The starting design was a 120-residue nanobody modelled against 2-amino-4-hydroxy-6-hydroxymethyldihydropteridine pyrophosphokinase, a folate-pathway enzyme, from an unclassified Candidatus Omnitrophota. Every structure and binding outcome here comes from computation, and none from experiment.

Target: MPVCYLGIGSNLGKREKNIKEAIKRINALEETKVIAASGLIETEPIGGPAGQPLFLNGALKIKTKLNAAELLKRLKKIEQELGRVKAARFAARVIDLDILFYGNKIIKRKNLKVPHPRVFMREFVLRPLSELL

Starting design: EVQLAESGGGLVEPGGSLRLSCAASGRISGIVASGWGRQAPGKQRELVATIFRRGGTFYVDSVKGRFTISRDNAKNTVYLQMNSLKPEDTAVYYCNANDVGPGSPDGQSWGQGTQVTVSS

A model of the two together, with the target as the first chain:
């Protein structure tokens, strides 16, 4: 089972609850287990409209037999489901999930790049990730 | 444009050591991570080690404790010290750089590769 590292963040609603729920759903994916989660740090949003709420950001270490494309698909479904639960009120982005590393694989597809070079320039990714490396 | 030049490959006996070098030139100010991948015959290229601009490192499990990645910023050169080499380490080793500068939305450059052969 490849060891994978994910980025996780939330900047709307009950941010810690959103992150805990996302972790629970990731751990429930078939042949997938969350092995460790970093502490959370609070950071300014990058880009987007002024006045956005602050993010809570962390990283996850997981094991999975899902291939990288299927893992991405399942993570995006979790994002949509968690975002849609509160979307009818005044939703913004409830949860963000990114694949940072997928074992030793190098993947360069239109919608899937692993390792993801732009994510690794950001302190809100590197600090939590360093706790798990 | 970032250009990468690898050197240091060769033939070595099991248990031996090699040090690979990767000199970077061109527009290098946007590099946020550098590292090494490898490709054995008939296999996909795989990640080996990464060093981030801020100094952190990542190693794949198969090389932890045996390989060390380092950087000399004065020479714009990244090194991979490979110790306790095994036949399974035989591959073409490629240097890479992750660049986030303007005009590079994909962000990766790769070198031409250097052959490492571990054989008795």
């Amino acid at each position: 089972m490849p060891v994978c590292y994910l980025g996780i963040g939330s900047n709307l609603g009950k941010r810690e609850k959103n992150i805990k729920e996302a972790i629970k759903r990731i751990n429930a994916l078939e042949e997938t287990k969350v092995i460790a989660a970093s502490g959370l740090i609070e950071t300014e949003p990058i880009g987007g409209p002024a006045g956005q709420p602050l993010f809570l950001n962390g990283a996850l270490k997981i094991k999975t037999k899902l291939n990288a494309a299927e893992l991405l698909k399942r993570l995006k479904k979790i994002e949509q489901e968690l975002g849609r639960v509160k979307a009818a009120r005044f939703a913004a982005r409830v949860i963000d999930l990114d694949i940072l590393f997928y074992g030793n694989k190098i993947i360069k597809r239109k919608n899937l790049k692993v390792p993801h070079p732009r994510v690794f320039m950001r302190e809100f990714v590197l600090r939590p990730l360093s706790e798990l490396l | 444009e970032v250009q990468l030049a690898e050197s240091g490959g060769g033939l070595v006996e099991p248990g031996g050591s090699l040090r690979l070098s990767c000199a970077a030139s061109g527009r290098i100010s946007g590099i946020v991570a550098s590292g090494w991948g490898r490709q054995a015959p008939g296999k996909q290229r795989e990640l080996v080690a990464t060093i981030f601009r801020r100094g952190g490192t990542f190693y794949v499990d198969s090389v932890k404790g045996r390989f060390t990645i380092s950087r000399d910023n004065a020479k714009n050169t990244v090194y991979l010290q490979m110790n306790s080499l095994k036949p399974e380490d035989t591959a073409v080793y490629y240097c890479n750089a992750n660049d986030v500068g303007p005009g590079s939305p994909d962000g990766q450059s790769w070198g031409q590769g250097t052959q490492v052969t571990v054989s008795s």

Residues are numbered sequentially along each chain, without an antibody numbering scheme.

The nanobody sat on the target using both its framework and its loops. Framework L47 lay against the target's F101, N104, I106 and P115, and its backbone hydrogen bonded with that of N104. Binder E46 and V60 also met target N104, the former with a hydrogen bond, while binder R45 and W110 covered target I106.

In CDR2, F52 rested on the target's helical F120 and L126, F58 contacted target Y5, F101 and L133, and R54 formed a salt bridge with target E123. V32 in CDR1 and V100 in CDR3 touched target M121, and CDR3's D106 paired with target K113.

## Variant 1: V100L

V100L ranked worse than the starting design. The valine had rested on target M121, but with leucine the complex could not be modelled reliably. The longer side chain may have fitted poorly there, though no contacts were available to confirm this. The starting design remained the current lead.

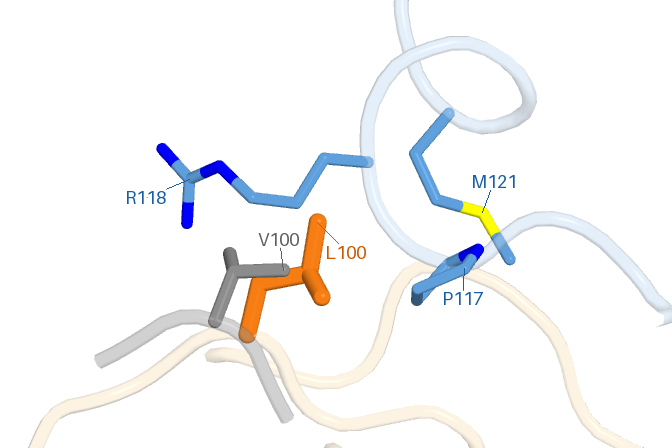
V100L near target P117, R118 and M121, with the old side chain gray, the new one orange and target residues blue. Here and below, any dashes link polar atoms that lie close in one sampled model; the text goes by what most predictions agree on, which may be fewer bonds.

## Variant 2: F52E+S104T

F52E+S104T was predicted to be harmful. Binder F52 had covered target F120 and L126, whereas CDR3's S104 had no consistent partner. The variant gave no dependable binding arrangement. Placing a carboxylate against hydrophobic side chains is the likelier cause, although neither mutation was tried alone.

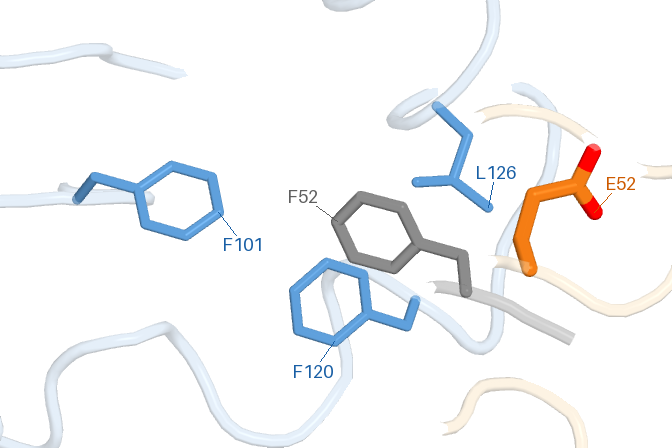
F52E with target F101, F120 and L126.

## Variant 3: R54Q

R54Q was a large predicted gain and became the current lead. It gave up the salt bridge to target E123, and the glutamine only grazed target L126, so these contacts do not explain the result. Exposed salt bridges often contribute little, and a shorter, neutral side chain may have let CDR2 settle more comfortably against the helical surface.

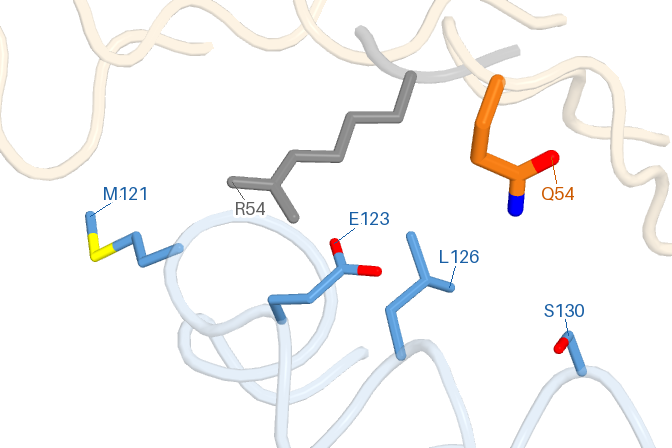
R54Q beside target M121, E123, L126 and S130.

## Variant 4: F52I+F58Y+N98V

F52I+F58Y+N98V ranked far worse than the current lead. Binder F52 had been contacting target V119, F120 and L126, while isoleucine lay toward L126, S130 and L133 instead. In CDR3, replacing N98 with valine weakened another contact with target F120, and binder Q108 lost its hydrogen bond to target K108.

Y58 kept the phenylalanine's contacts and added a hydrogen bond to the backbone of target G103. Reduced coverage of F120 plausibly outweighed that addition.

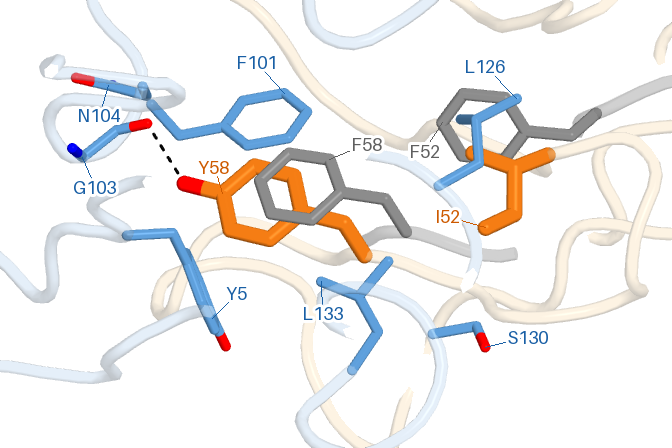
F58Y and F52I among target Y5, F101, G103, L126, S130 and L133.

## Variant 5: G56L+F58Y

G56L+F58Y was predicted to bind more tightly, and both mutations were carried forward. Glycine had made no lasting contact from this CDR2 position, but leucine reached target L126, S130 and L133, extending the hydrophobic interface. Y58 again stayed against target Y5, F101 and L133 while its hydroxyl group allowed a bond to the G103 backbone.

Either mutation, or both, could account for the gain, which came despite binder L47 losing touch with target P115.

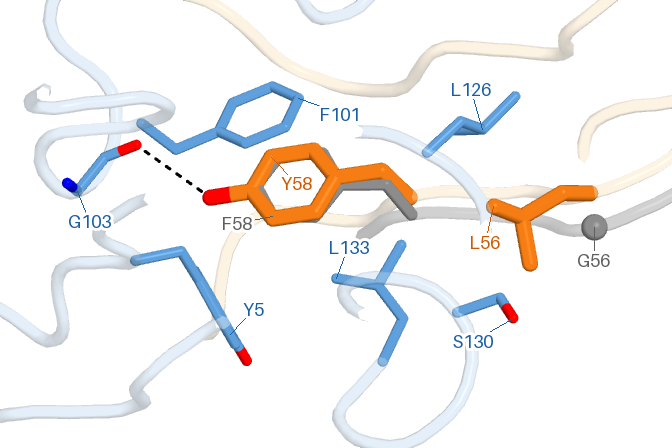
F58Y and G56L with target Y5, F101, G103, L126, S130 and L133.

## Variant 6: F52Y+T57N+D106N

A large predicted loss followed F52Y+T57N+D106N. The complex could no longer be placed with confidence. Tyrosine brought a hydroxyl to the binder position facing hydrophobic target V119, F120 and L126, and D106N removed the charge that had paired with target K113. Either could have been costly. Binder T57 had only brushed target L133, but its replacement cannot be excluded as a cause.

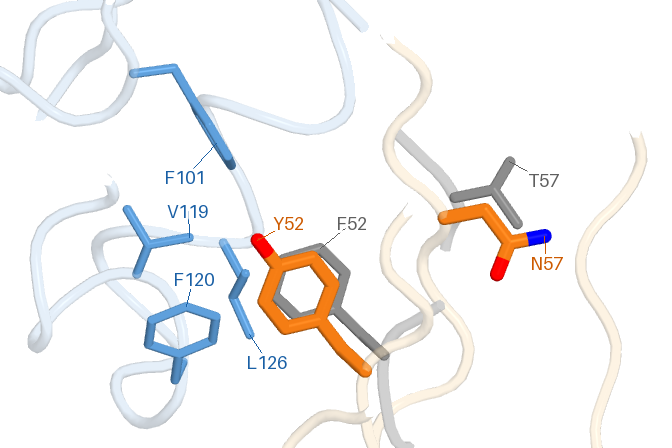
F52Y and T57N, shown with target F101, V119, F120 and L126.

## Variant 7: Y58W+N98S+V100L

Y58W+N98S+V100L ranked far below the current lead. Tryptophan kept target F101 and L133 and reached N104, but lost Y5 and the bond to G103. Binder S98 still met target F120, L100 leaned on M121 where valine had lightly touched both, and binder L47 regained target P115.

V100L had already been unfavorable alone, making it a reasonable suspect, though the three effects could not be separated.

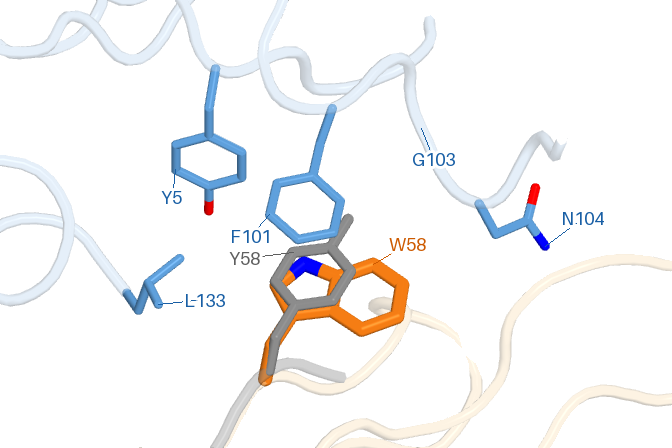
Y58W near target Y5, F101, G103, N104 and L133.

## Variant 8: F52L

F52L was predicted to be harmless, ranking about level with the current lead, which kept F52. Leucine preserved the contacts with target V119, F120 and L126. Elsewhere, binder D106 gained contact with target K108 and binder L56 lost target L126. An aromatic ring therefore seemed unnecessary at position 52, provided a hydrophobic side chain covered the same patch.

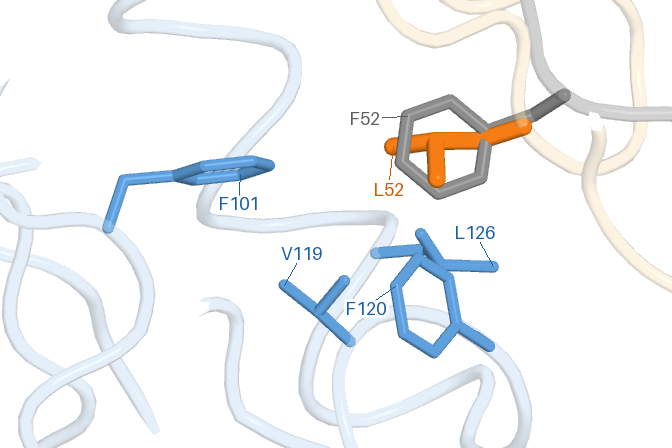
F52L against target F101, V119, F120 and L126.

## Variant 9: L56Y+Y58R

L56Y+Y58R left the ranking essentially unchanged and was not adopted. Y56 kept target L126 and S130 but missed L133. R58 lost target Y5 while retaining F101, L133 and the G103 backbone bond, and binder L47 recovered target P115. Arginine's long aliphatic stem and hydrogen-bonding tip may have reproduced much of what tyrosine did.

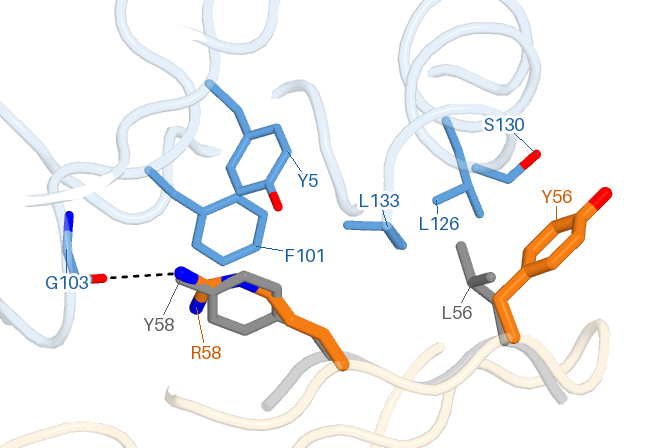
Y58R and L56Y with target Y5, F101, G103, L126, S130 and L133.

## Variant 10: V32F+Y58Q

V32F+Y58Q was predicted to bind much more weakly. In CDR1, phenylalanine expanded the valine's contact with target F120 to include P117 and M121, and binder L47 again reached target P115. Q58 stayed on target F101 and L133 but lost both Y5 and the G103 bond. The smaller residue at 58 or crowding at 32 may have been responsible. Added contacts were no guarantee of a better rank.

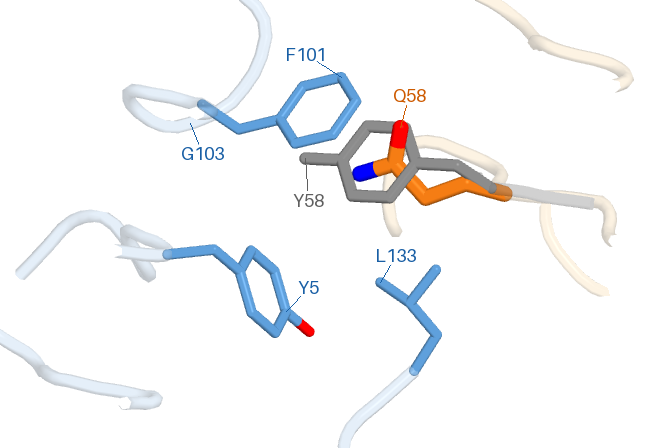
Y58Q beside target Y5, F101, G103 and L133.

## Variant 11: T57I+V100T+Q108E

T57I+V100T+Q108E ranked better and took over as the current lead. Binder I57 skimmed target L133 as threonine had, and T100 kept the valine's light touch on target F120 and M121. The clear difference was in CDR3, where binder E108 turned a marginal contact with target K108 into a salt bridge. That pairing is the most plausible source of the gain, although it was not isolated.

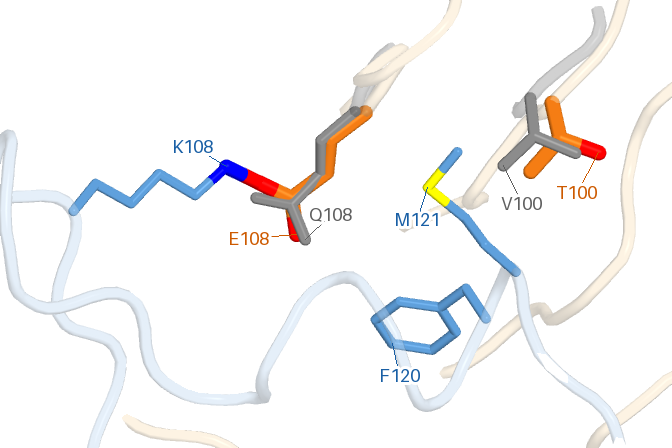
V100T and Q108E with target K108, F120 and M121.

## Variant 12: L56Y+Y58W

L56Y+Y58W made no appreciable predicted difference, so L56 and Y58 stayed. Y56 again held target L126 and S130 without L133. W58 traded target Y5 and the G103 bond for N104 while keeping F101 and L133, and binder L47 regained target P115.

The G103 bond was thus dispensable in this combination, perhaps because a large ring compensated. This also suggests that tryptophan alone did not explain the loss in variant 7.

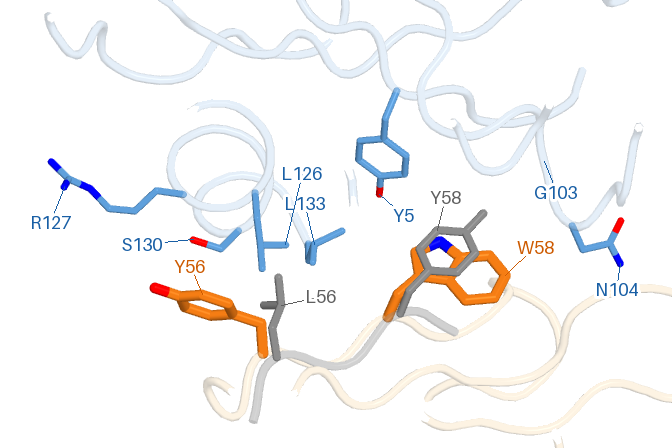
Y58W and L56Y among target Y5, G103, N104, L126, R127, S130 and L133.

## Variant 13: L56I+Y58D

With L56I+Y58D, the design ranked far worse. The nanobody shifted on the target, and neither new residue held a stable contact where leucine and tyrosine had together spanned target Y5, F101, L126, S130 and L133. Aspartate is short and charged, probably a poor match for this largely hydrophobic surface. Isoleucine's branching near the backbone may also have disturbed CDR2.

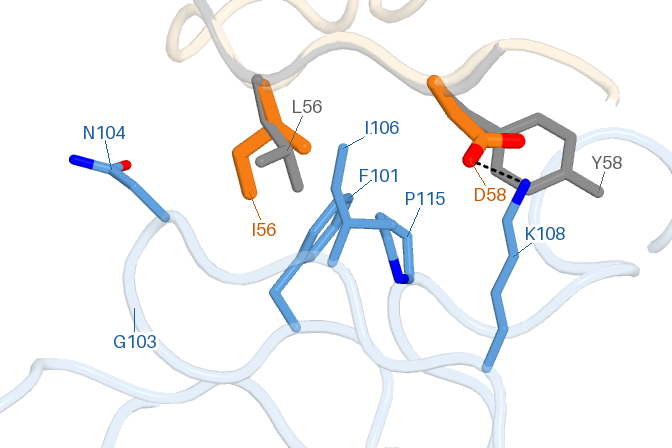
Y58D and L56I with target F101, G103, N104, I106, K108 and P115, the old binder laid onto the new pose.

## Variant 14: E108R

E108R was a predicted loss. Reversing the binder's charge removed its salt bridge with target K108, and the arginine made only glancing contact with target P115 and F120. Binder D106 picked up a salt bridge to that lysine and binder L47 regained P115, but these did not make up the difference. This single mutation supported the inference that an acid suits binder position 108.

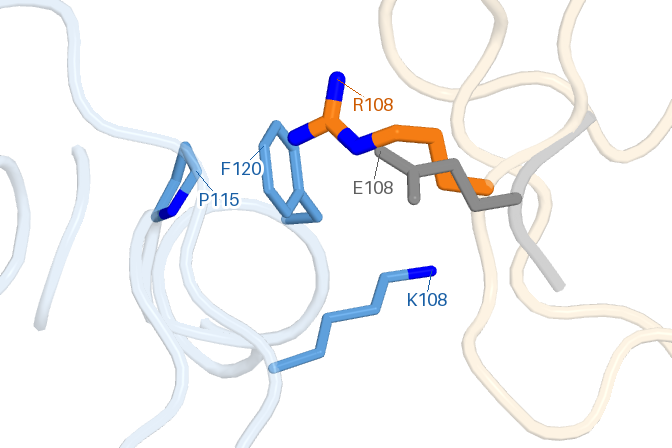
E108R near target K108, P115 and F120.

## Variant 15: F52M+Y58W

F52M+Y58W ranked worse than the current lead. Methionine kept target F120 but lost V119 and L126. W58 touched target F101 and N104 without the tyrosine's Y5, L133 or G103 interactions, while binder L47 recovered target P115. Since tryptophan had been tolerated alongside Y56, thinner coverage across the hydrophobic patch at both positions is a plausible explanation.

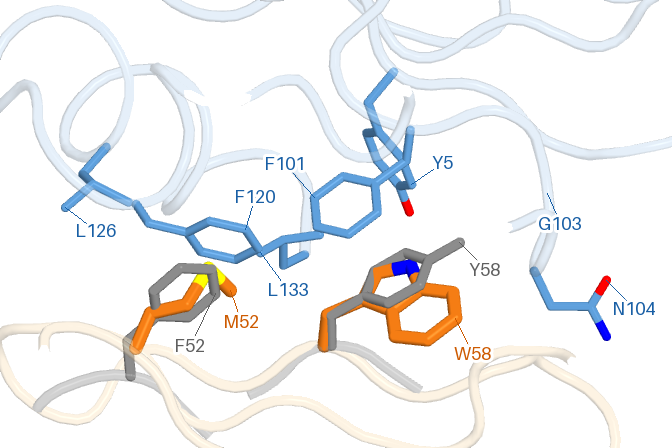
Y58W and F52M with target Y5, F101, G103, N104, F120, L126 and L133.

## Variant 16: F52M+Y58L+T100R

F52M+Y58L+T100R was predicted to be very harmful. No trustworthy complex emerged, so the new contacts are unknown. The mutations removed the binder's rings facing target F120 and F101 and put a long, charged residue where threonine had lightly met F120 and M121. Any of these could have contributed.

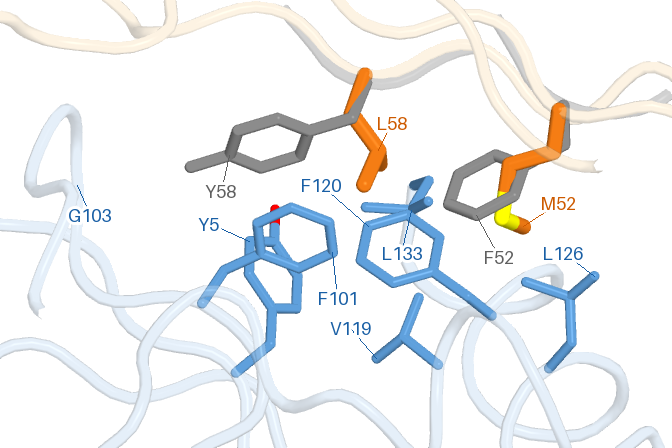
Y58L and F52M with target Y5, F101, G103, V119, F120, L126 and L133, the variant laid onto the earlier design's pose.

## The final design and what the target favors

The best design overall was variant 11, carrying R54Q+G56L+T57I+F58Y+V100T+Q108E. It ranked far better than the start and had a confidently predicted interface.

Final design: EVQLAESGGGLVEPGGSLRLSCAASGRISGIVASGWGRQAPGKQRELVATIFRQGLIYYVDSVKGRFTISRDNAKNTVYLQMNSLKPEDTAVYYCNANDTGPGSPDGESWGQGTQVTVSS

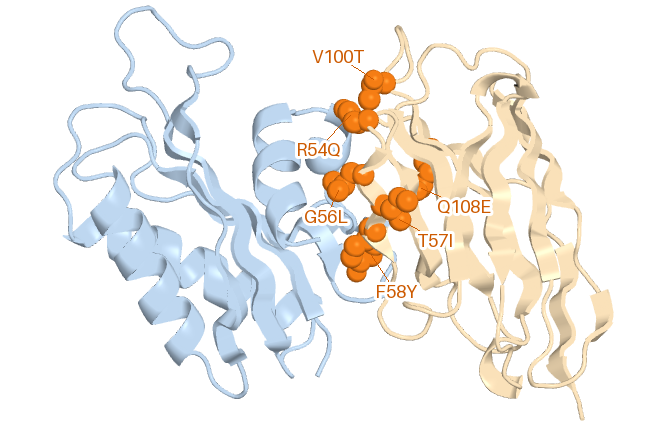
The whole final complex, with the target pale blue, the binder pale orange and side chains that differ from the start as orange spheres.

The predictions favor broad hydrophobic coverage from CDR2. Binder position 52 did best with phenylalanine or leucine across target V119, F120 and L126, with binder V32, A33 and N98 also surrounding F120. Position 56 accepted leucine or tyrosine over target L126 and S130. Position 58 suited a large residue against target F101 and L133. Tyrosine there also reached Y5 and the G103 backbone, while arginine and tryptophan were tolerated alongside Y56.

Among polar contacts, the predictions favor glutamate at binder 108 facing target K108, and glutamine over arginine at binder 54, where it hydrogen bonded to target E123 in the final model. Framework R45, E46, L47, V60 and W110 covered target N104 and I106 at both start and finish, but were never varied.

The predictions argue against anything larger than valine or threonine at binder 100, and against arginine at 108. Glutamate, tyrosine, isoleucine or methionine at 52, and aspartate, glutamine or leucine at 58, also look best avoided, with the caution that these appeared only in combination with other mutations.